User: Which surface of the Clp R domain of the rice chloroplast chaperone ClpC3 does this 76-residue minibinder cover?

Target: FDMFTDKAIKAIMMAQEEARRLGHHAAGSEQLLLGVIGEGTGIGAKVLRGAGLSLKAARAEVEKMAGRGPGMVPMEIKFTPAAKNVLQASQEEAHQLGHNYVGSEHLLLGLLREHGAALVVLKNFQADPSNIRSEVIRMISD

Starting binder: SNMTPEEKERYGYEVMARLKKLFARHEAGELLEKDARRLRSILHRAIFAMVRGEDAVELFREGERLLPQAARDMGD

Predicted complex (target, then binder):
Amino acid sequence: FDMFTDKAIKAIMMAQEEARRLGHHAAGSEQLLLGVIGEGTGIGAKVLRGAGLSLKAARAEVEKMAGRGPGMVPMEIKFTPAAKNVLQASQEEAHQLGHNYVGSEHLLLGLLREHGAALVVLKNFQADPSNIRSEVIRMISD
Amino acid sequence: SNMTPEEKERYGYEVMARLKKLFARHEAGELLEKDARRLRSILHRAIFAMVRGEDAVELFREGERLLPQAARDMGD
Repeated sequence: FDMFTDKAIKAIMMAQEEARRLGHHAAGSEQLLLGVIGEGTGIGAKVLRGAGLSLKAARAEVEKMAGRGPGMVPMEIKFTPAAKNVLQASQEEAHQLGHNYVGSEHLLLGLLREHGAALVVLKNFQADPSNIRSEVIRMISD
Repeated sequence: SNMTPEEKERYGYEVMARLKKLFARHEAGELLEKDARRLRSILHRAIFAMVRGEDAVELFREGERLLPQAARDMGD
């Protein structure tokens, strides 16, 4: 019923690859943020780009904040509890909007609900979560 | 059928890892529509299992049986 779109699936896969790139064994909320930006074409990516986040700059900030992991990265990159909470919240956000799909915009709304590393990244770019939420809603209504 | 919630979650991660190349081919427009729909359904259920740990054993087995192209491509 609440199907992840292709763009949401790509963002989720990219989050795992961003964690792998840094040698981490798990993808956190900050990696999900990078995945939404890196997907590049969905509403989530568009809103974040409009808020001043480029993939290059966001990657640098995430590496600075989280450091590099221990390496020896397994084939399967797990999600941290925080990232699972974001994915859960994304489905709840889609449901609350009456949508029968979960897109990158819903991933972004879920990220705004998790008080963790993704919000720290947004703060460091002076990207206000309230403005981001408003812009998502505006674009969904468009 | 008798998998623990942890085993189901791990299988979801394995499905995601194995089907990444096939998803890239889907994004490039290289799959028949029926295969693209099956791929999306399998990946959706894998994500759902990872988040909630719910049992969808028959659905996960579809990822291994119903996309021979995926298995051949990953095992190539």

Expert: Its first two helices cover the target's N-terminal loop (F1 to T5), a helical face from D6 to Q16, the loop from M75 to F79, and helical residues K84, L87, Q88 and Q91. All structures and binding effects discussed here are computed, not measured.

User: Binder E9 forms a salt bridge with target K84, while binder Y13 lies along target E76 to F79 and hydrogen-bonds to the F79 backbone. Does a candidate with E9Q and Y13A improve binding?

Expert: Yes, predicted binding improves greatly, making this the parent, the design that further swaps build on. Q9 grazes target K78, A13 meets target M75, and binder E14 no longer sits near the like-charged target E76. A smaller side chain may let the helix settle against the loop, though neither swap is tested alone.

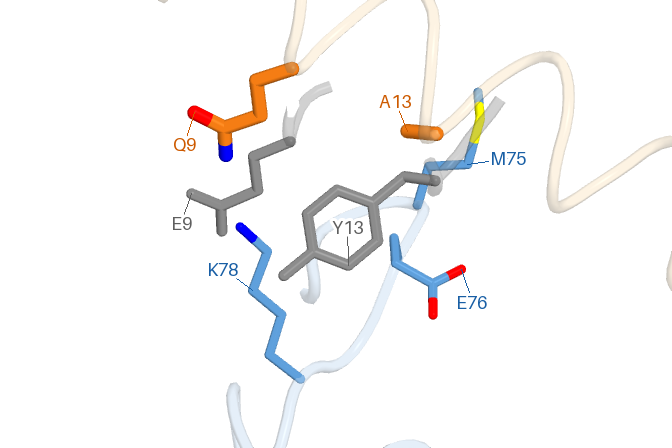
Y13A and E9Q near target M75, E76 and K78, with the old binder overlaid on the new pose, old side chains gray, new ones orange and target residues blue. Dashes in these pictures mark polar contacts in a single prediction; the text goes by what most predictions agree on, which may be fewer bonds.

User: Binder R40 pairs with target D6 and touches I9; binder V51 rests against target K84 and L87. Would R40K with V51H leave binding unaffected?

Expert: No, binding is predicted to drop, so the parent stays. K40 keeps both partners, but H51 loses target L87, and binder L43 loses target I9. Polar histidine may suit a leucine neighbor less well than valine does.

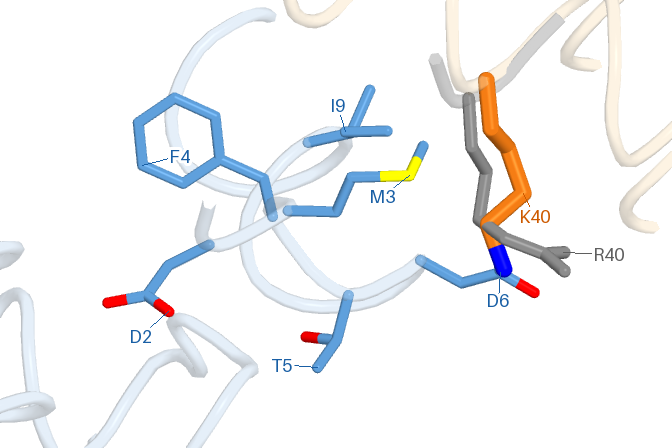
R40K beside target D2 to D6 and I9.

User: Binder M50 lies against target E76, K78 and F79. Say whether M50Y, again with R40K, raises binding.

Expert: It doesn't; it lowers predicted binding sharply, and the candidate is set aside. K40 still pairs with target D6. Y50 hydrogen-bonds to target E76 but loses K78, and binder V51 leaves target K84. Since both candidates share R40K, the steeper fall suggests that a rigid ring fits poorly here.

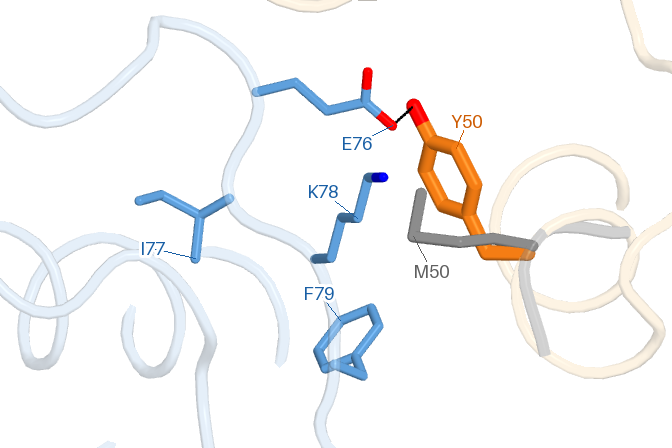
M50Y at target E76, I77, K78 and F79.

User: Binder Q9 only grazes target K78, and binder S41 has no steady partner. Does the version with Q9E and S41K improve on the parent?

Expert: Yes, modelled binding improves, and both swaps carry forward. E9 forms a salt bridge with target K78, and K41 reaches target M3. The charge pair is a plausible cause, but either swap could contribute.

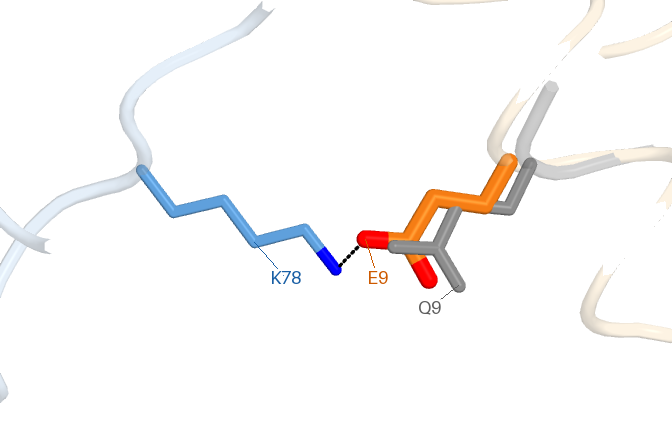
Q9E beside target K78.

User: Binder A13 touches target M75, and binder E27 pairs with target K10. Is it true that A13Y with E27K would leave binding unchanged?

Expert: No, computed binding falls steeply, and neither is kept. Y13 meets target E76 instead of M75, while K27 loses the salt bridge and only brushes target D6. Crowding at the loop and a positive charge near target K10 may both hurt.

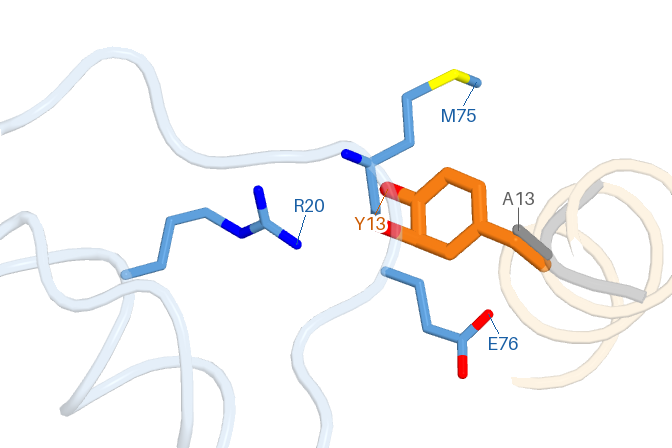
A13Y among target R20, M75 and E76.

User: Binder H44 touches target M3 and F4 and hydrogen-bonds to the D2 and F4 backbone. Binder F48 contacts target F4, L87 and Q91. Say whether H44T with F48M raises binding.

Expert: It does in the prediction, and this becomes the parent. T44 still touches target M3 and F4 and keeps the F4 backbone bond. M48 nestles among target F1, F4, Q88 and Q91, although binder K41 slips from M3. Flexible methionine may follow this surface better than a ring, but the credit belongs to the pair.

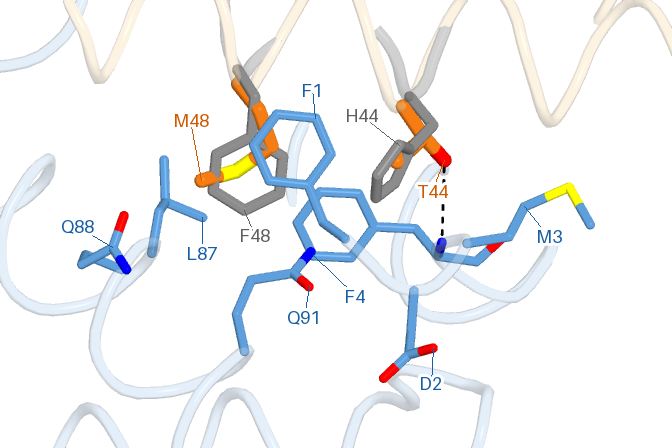
H44T and F48M with target F1 to F4, L87, Q88 and Q91.

User: Binder E14 leans on target M75, while binder F60, in the third helix, has no steady target contact. Do E14A and F60Y improve binding?

Expert: No, predicted binding is on a par, so the parent stands. A14 hardly reaches M75, and Y60 finds no partner. The E14 contact seems to matter little.

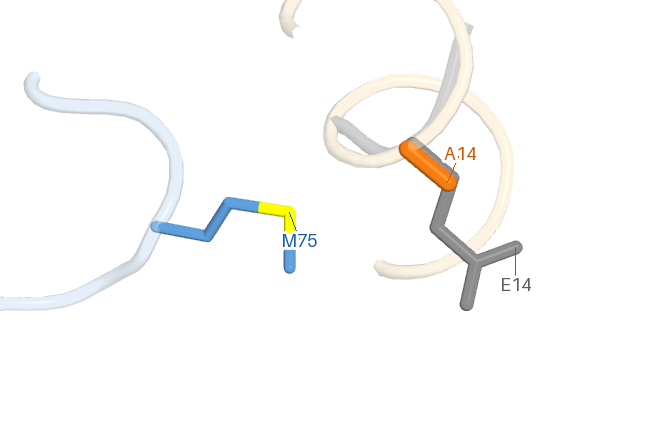
E14A next to target M75.

User: Binder P5 makes no lasting target contact, and binder T44 bonds to the backbone of target F4. Would P5E with T44S leave binding unaffected?

Expert: Yes, essentially unaffected in the model, and the parent is retained. E5 has no partner either, and S44 preserves threonine's contacts. A small hydroxyl side chain appears sufficient.

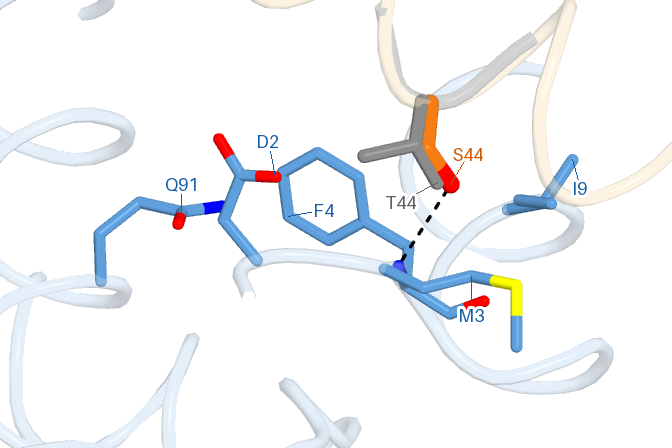
T44S with target D2, M3, F4, I9 and Q91.

User: Binder A17 skims target M75, and binder M50 spans target E76, K78 and F79. Say whether A17I with M50K raises binding.

Expert: It doesn't; predicted binding is flat, and neither carries forward. I17 rests more fully on M75, while K50 retains only F79. A gain may offset a loss, or both may be minor.

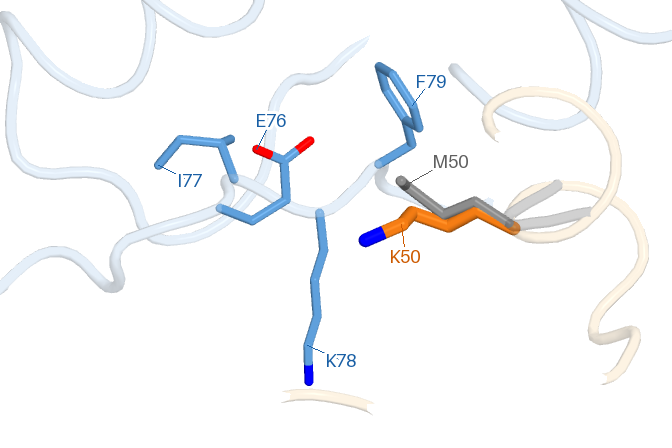
M50K along target E76 to F79.

User: Binder A13 and E14 both touch target M75. Does the candidate with A13L and E14Y bind better than the parent?

Expert: No, computed binding declines, so it is dropped. L13 moves to target E76, Y14 has no steady contact, and binder M16 loses E76. This again suggests that position 13 prefers a small residue, though Y14 may share the blame.

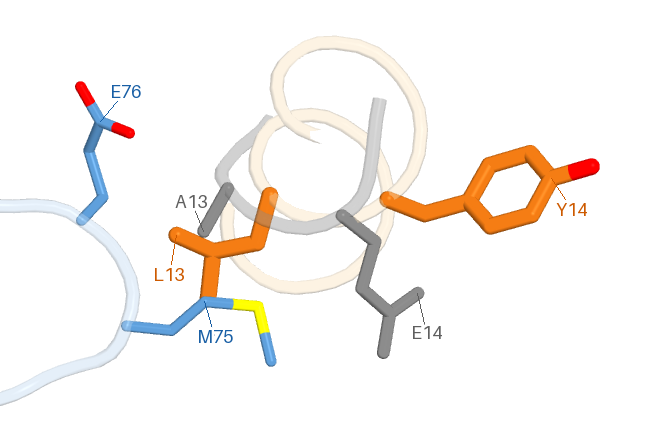
A13L and E14Y near target M75 and E76.

User: Binder E14 contacts target M75, and binder R45 just brushes target F1. Is it true that E14D with R45L would make no difference?

Expert: Yes, expected binding is about the same, and the parent stays. D14 only skims M75, and L45 remains at the fringe of F1. Both positions look peripheral.

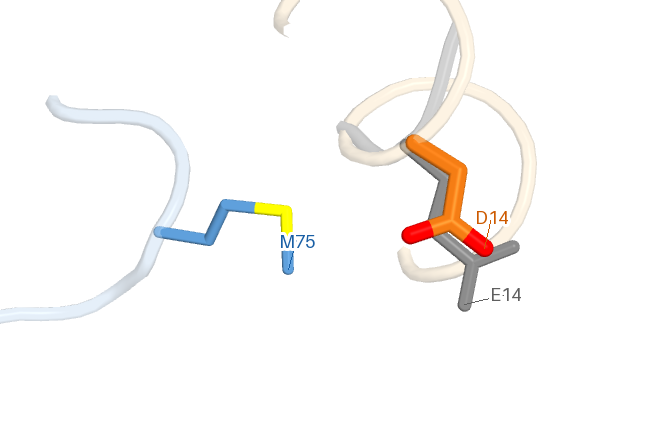
E14D beside target M75.

User: Binder K20 touches target M13, hydrogen-bonds to Q16 and pairs with E76; binder K41 grazes target M3. Say whether K20R with K41Q raises binding.

Expert: It doesn't; modelled binding holds level, leaving the parent in place. R20 reproduces lysine's interactions, and Q41 settles against M3. Either long, positive side chain seems to serve at position 20.

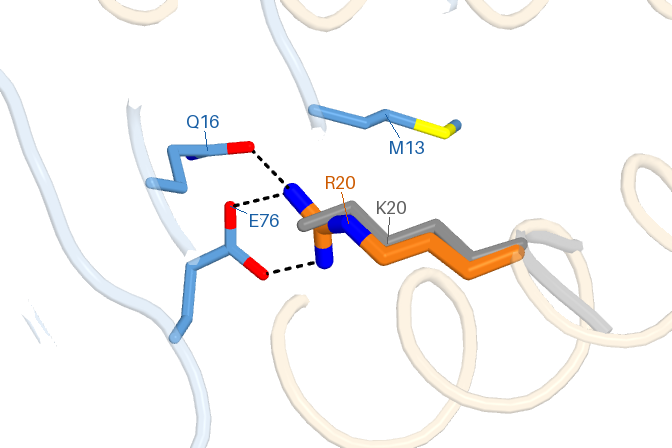
K20R among target M13, Q16 and E76.

User: Binder R40 lies against target M3 and I9 while pairing with D6, and binder E14 meets target M75. Do E14W and R40H improve binding?

Expert: No, predicted binding declines, and both are discarded. W14 scarcely reaches M75. H40 hydrogen-bonds to D6 but lacks the salt bridge, so mostly neutral histidine is probably a poorer match for this aspartate.

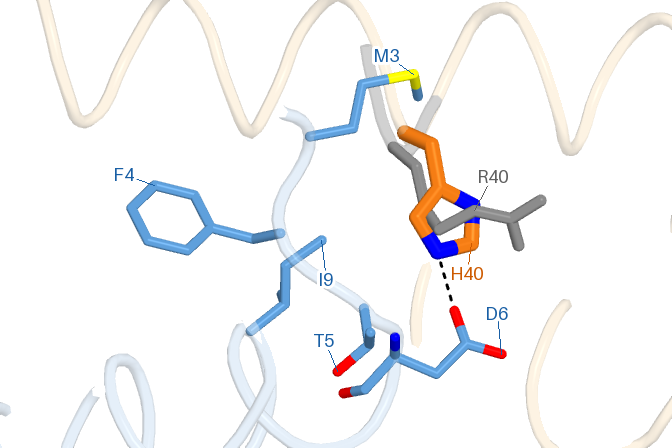
R40H with target M3 to D6 and I9.

User: Binder M16 rests on target E76, and binder R40 has its salt bridge to target D6. Would M16N with R40Y leave binding unaffected?

Expert: No, binding is expected to drop, so the parent remains. N16 hydrogen-bonds to E76. Y40 keeps arginine's neighbors without the salt bridge, and binder H26 also lets go of D6. Weaker engagement of that aspartate is a likely cost, though M16N may contribute.

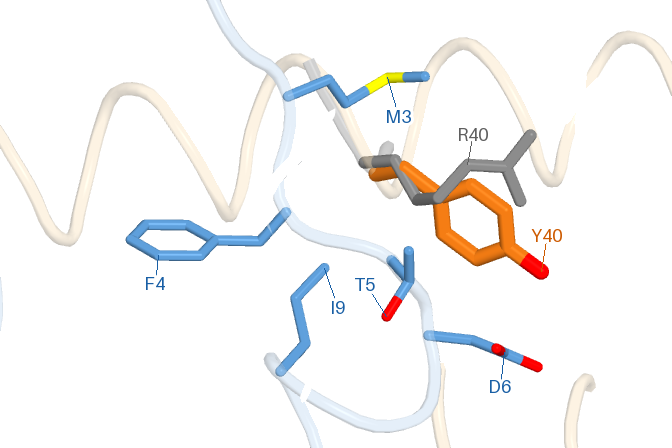
R40Y facing target M3 to D6 and I9.

User: Binder F23 covers target D6, I9, K10 and M13; binder M48 sits among target F1, F4, Q88 and Q91. Say whether F23I with M48R raises binding.

Expert: It doesn't; it lowers computed binding greatly, and neither is adopted. I23 keeps only K10 and M13, and R48 only F1. The binder shifts, losing its E9 salt bridge and its A13 and E14 contacts with target M75. Shrinking one hydrophobic anchor and charging another probably unseats it.

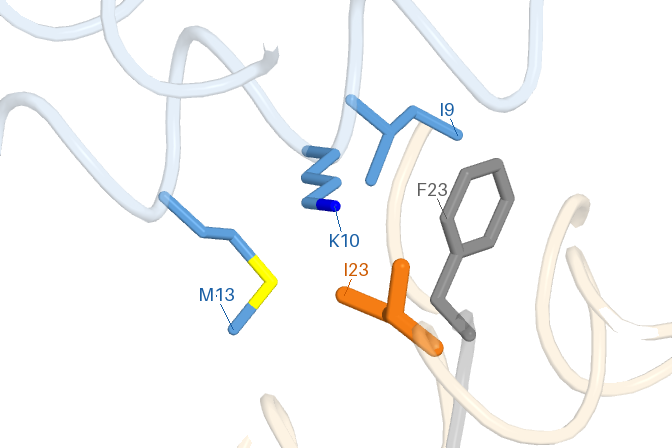
F23I near target I9, K10 and M13, with the old binder overlaid on the new pose.

User: Binder E9 pairs with target K78, and binder L43 touches target I9. Does the version with E9R and L43G improve on the parent?

Expert: No, predicted binding is far weaker, and the parent stands. R9 loses the salt bridge and merely grazes target E76, G43 hardly reaches target I9, and binder K20 loses target Q16 and E76. Arginine may repel K78, while glycine removes hydrophobic bulk and may loosen the helix.

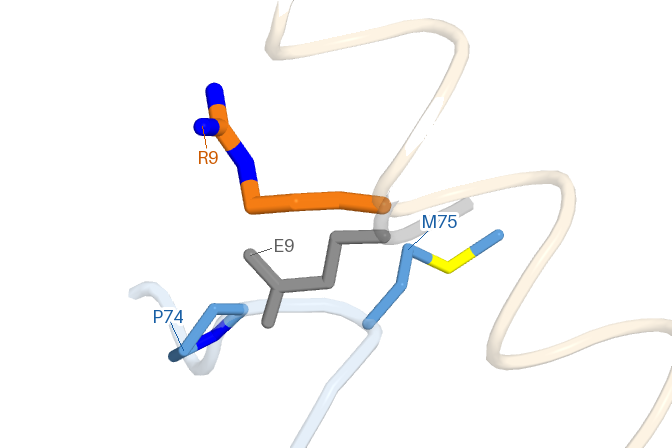
E9R near target P74 and M75, with the old binder overlaid on the new pose.

User: Which candidate ranks highest overall?

Expert: The one differing from the start by Y13A, S41K, H44T and F48M. Its predicted binding is far better than the start's, and its interface is modelled with confidence.

Its sequence: SNMTPEEKERYGAEVMARLKKLFARHEAGELLEKDARRLRKILTRAIMAMVRGEDAVELFREGERLLPQAARDMGD

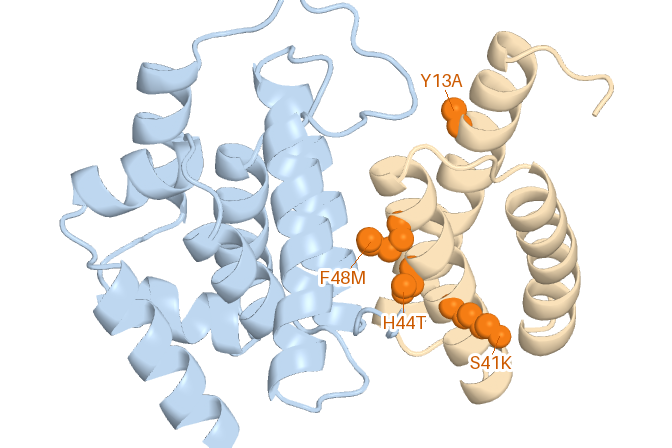
The whole final complex, with the target pale blue, the binder pale orange and side chains that differ from the start as orange spheres.

User: What does this target want from a binder?

Expert: The predictions favor a hydrophobic center ringed by matching charges, although paired swaps leave individual roles inferred. Binder F23 and L43 cover the helix around target I9, binder I47 and M48 meet target F4, and binder V51 meets target L87. Around them, acidic binder residues at 9 and 27 face target K78 and K10, arginine at 40 faces target D6, and lysine or arginine at 20 faces target E76.

They also favor a small residue at binder position 13 and threonine or serine at 44, beside the target's F4 backbone. Candidates fare worse with bulk at 13, rings at 14, 40, 50 or 51, reversed charges at 9 or 27, smaller residues at 23 or 43, or arginine at 48.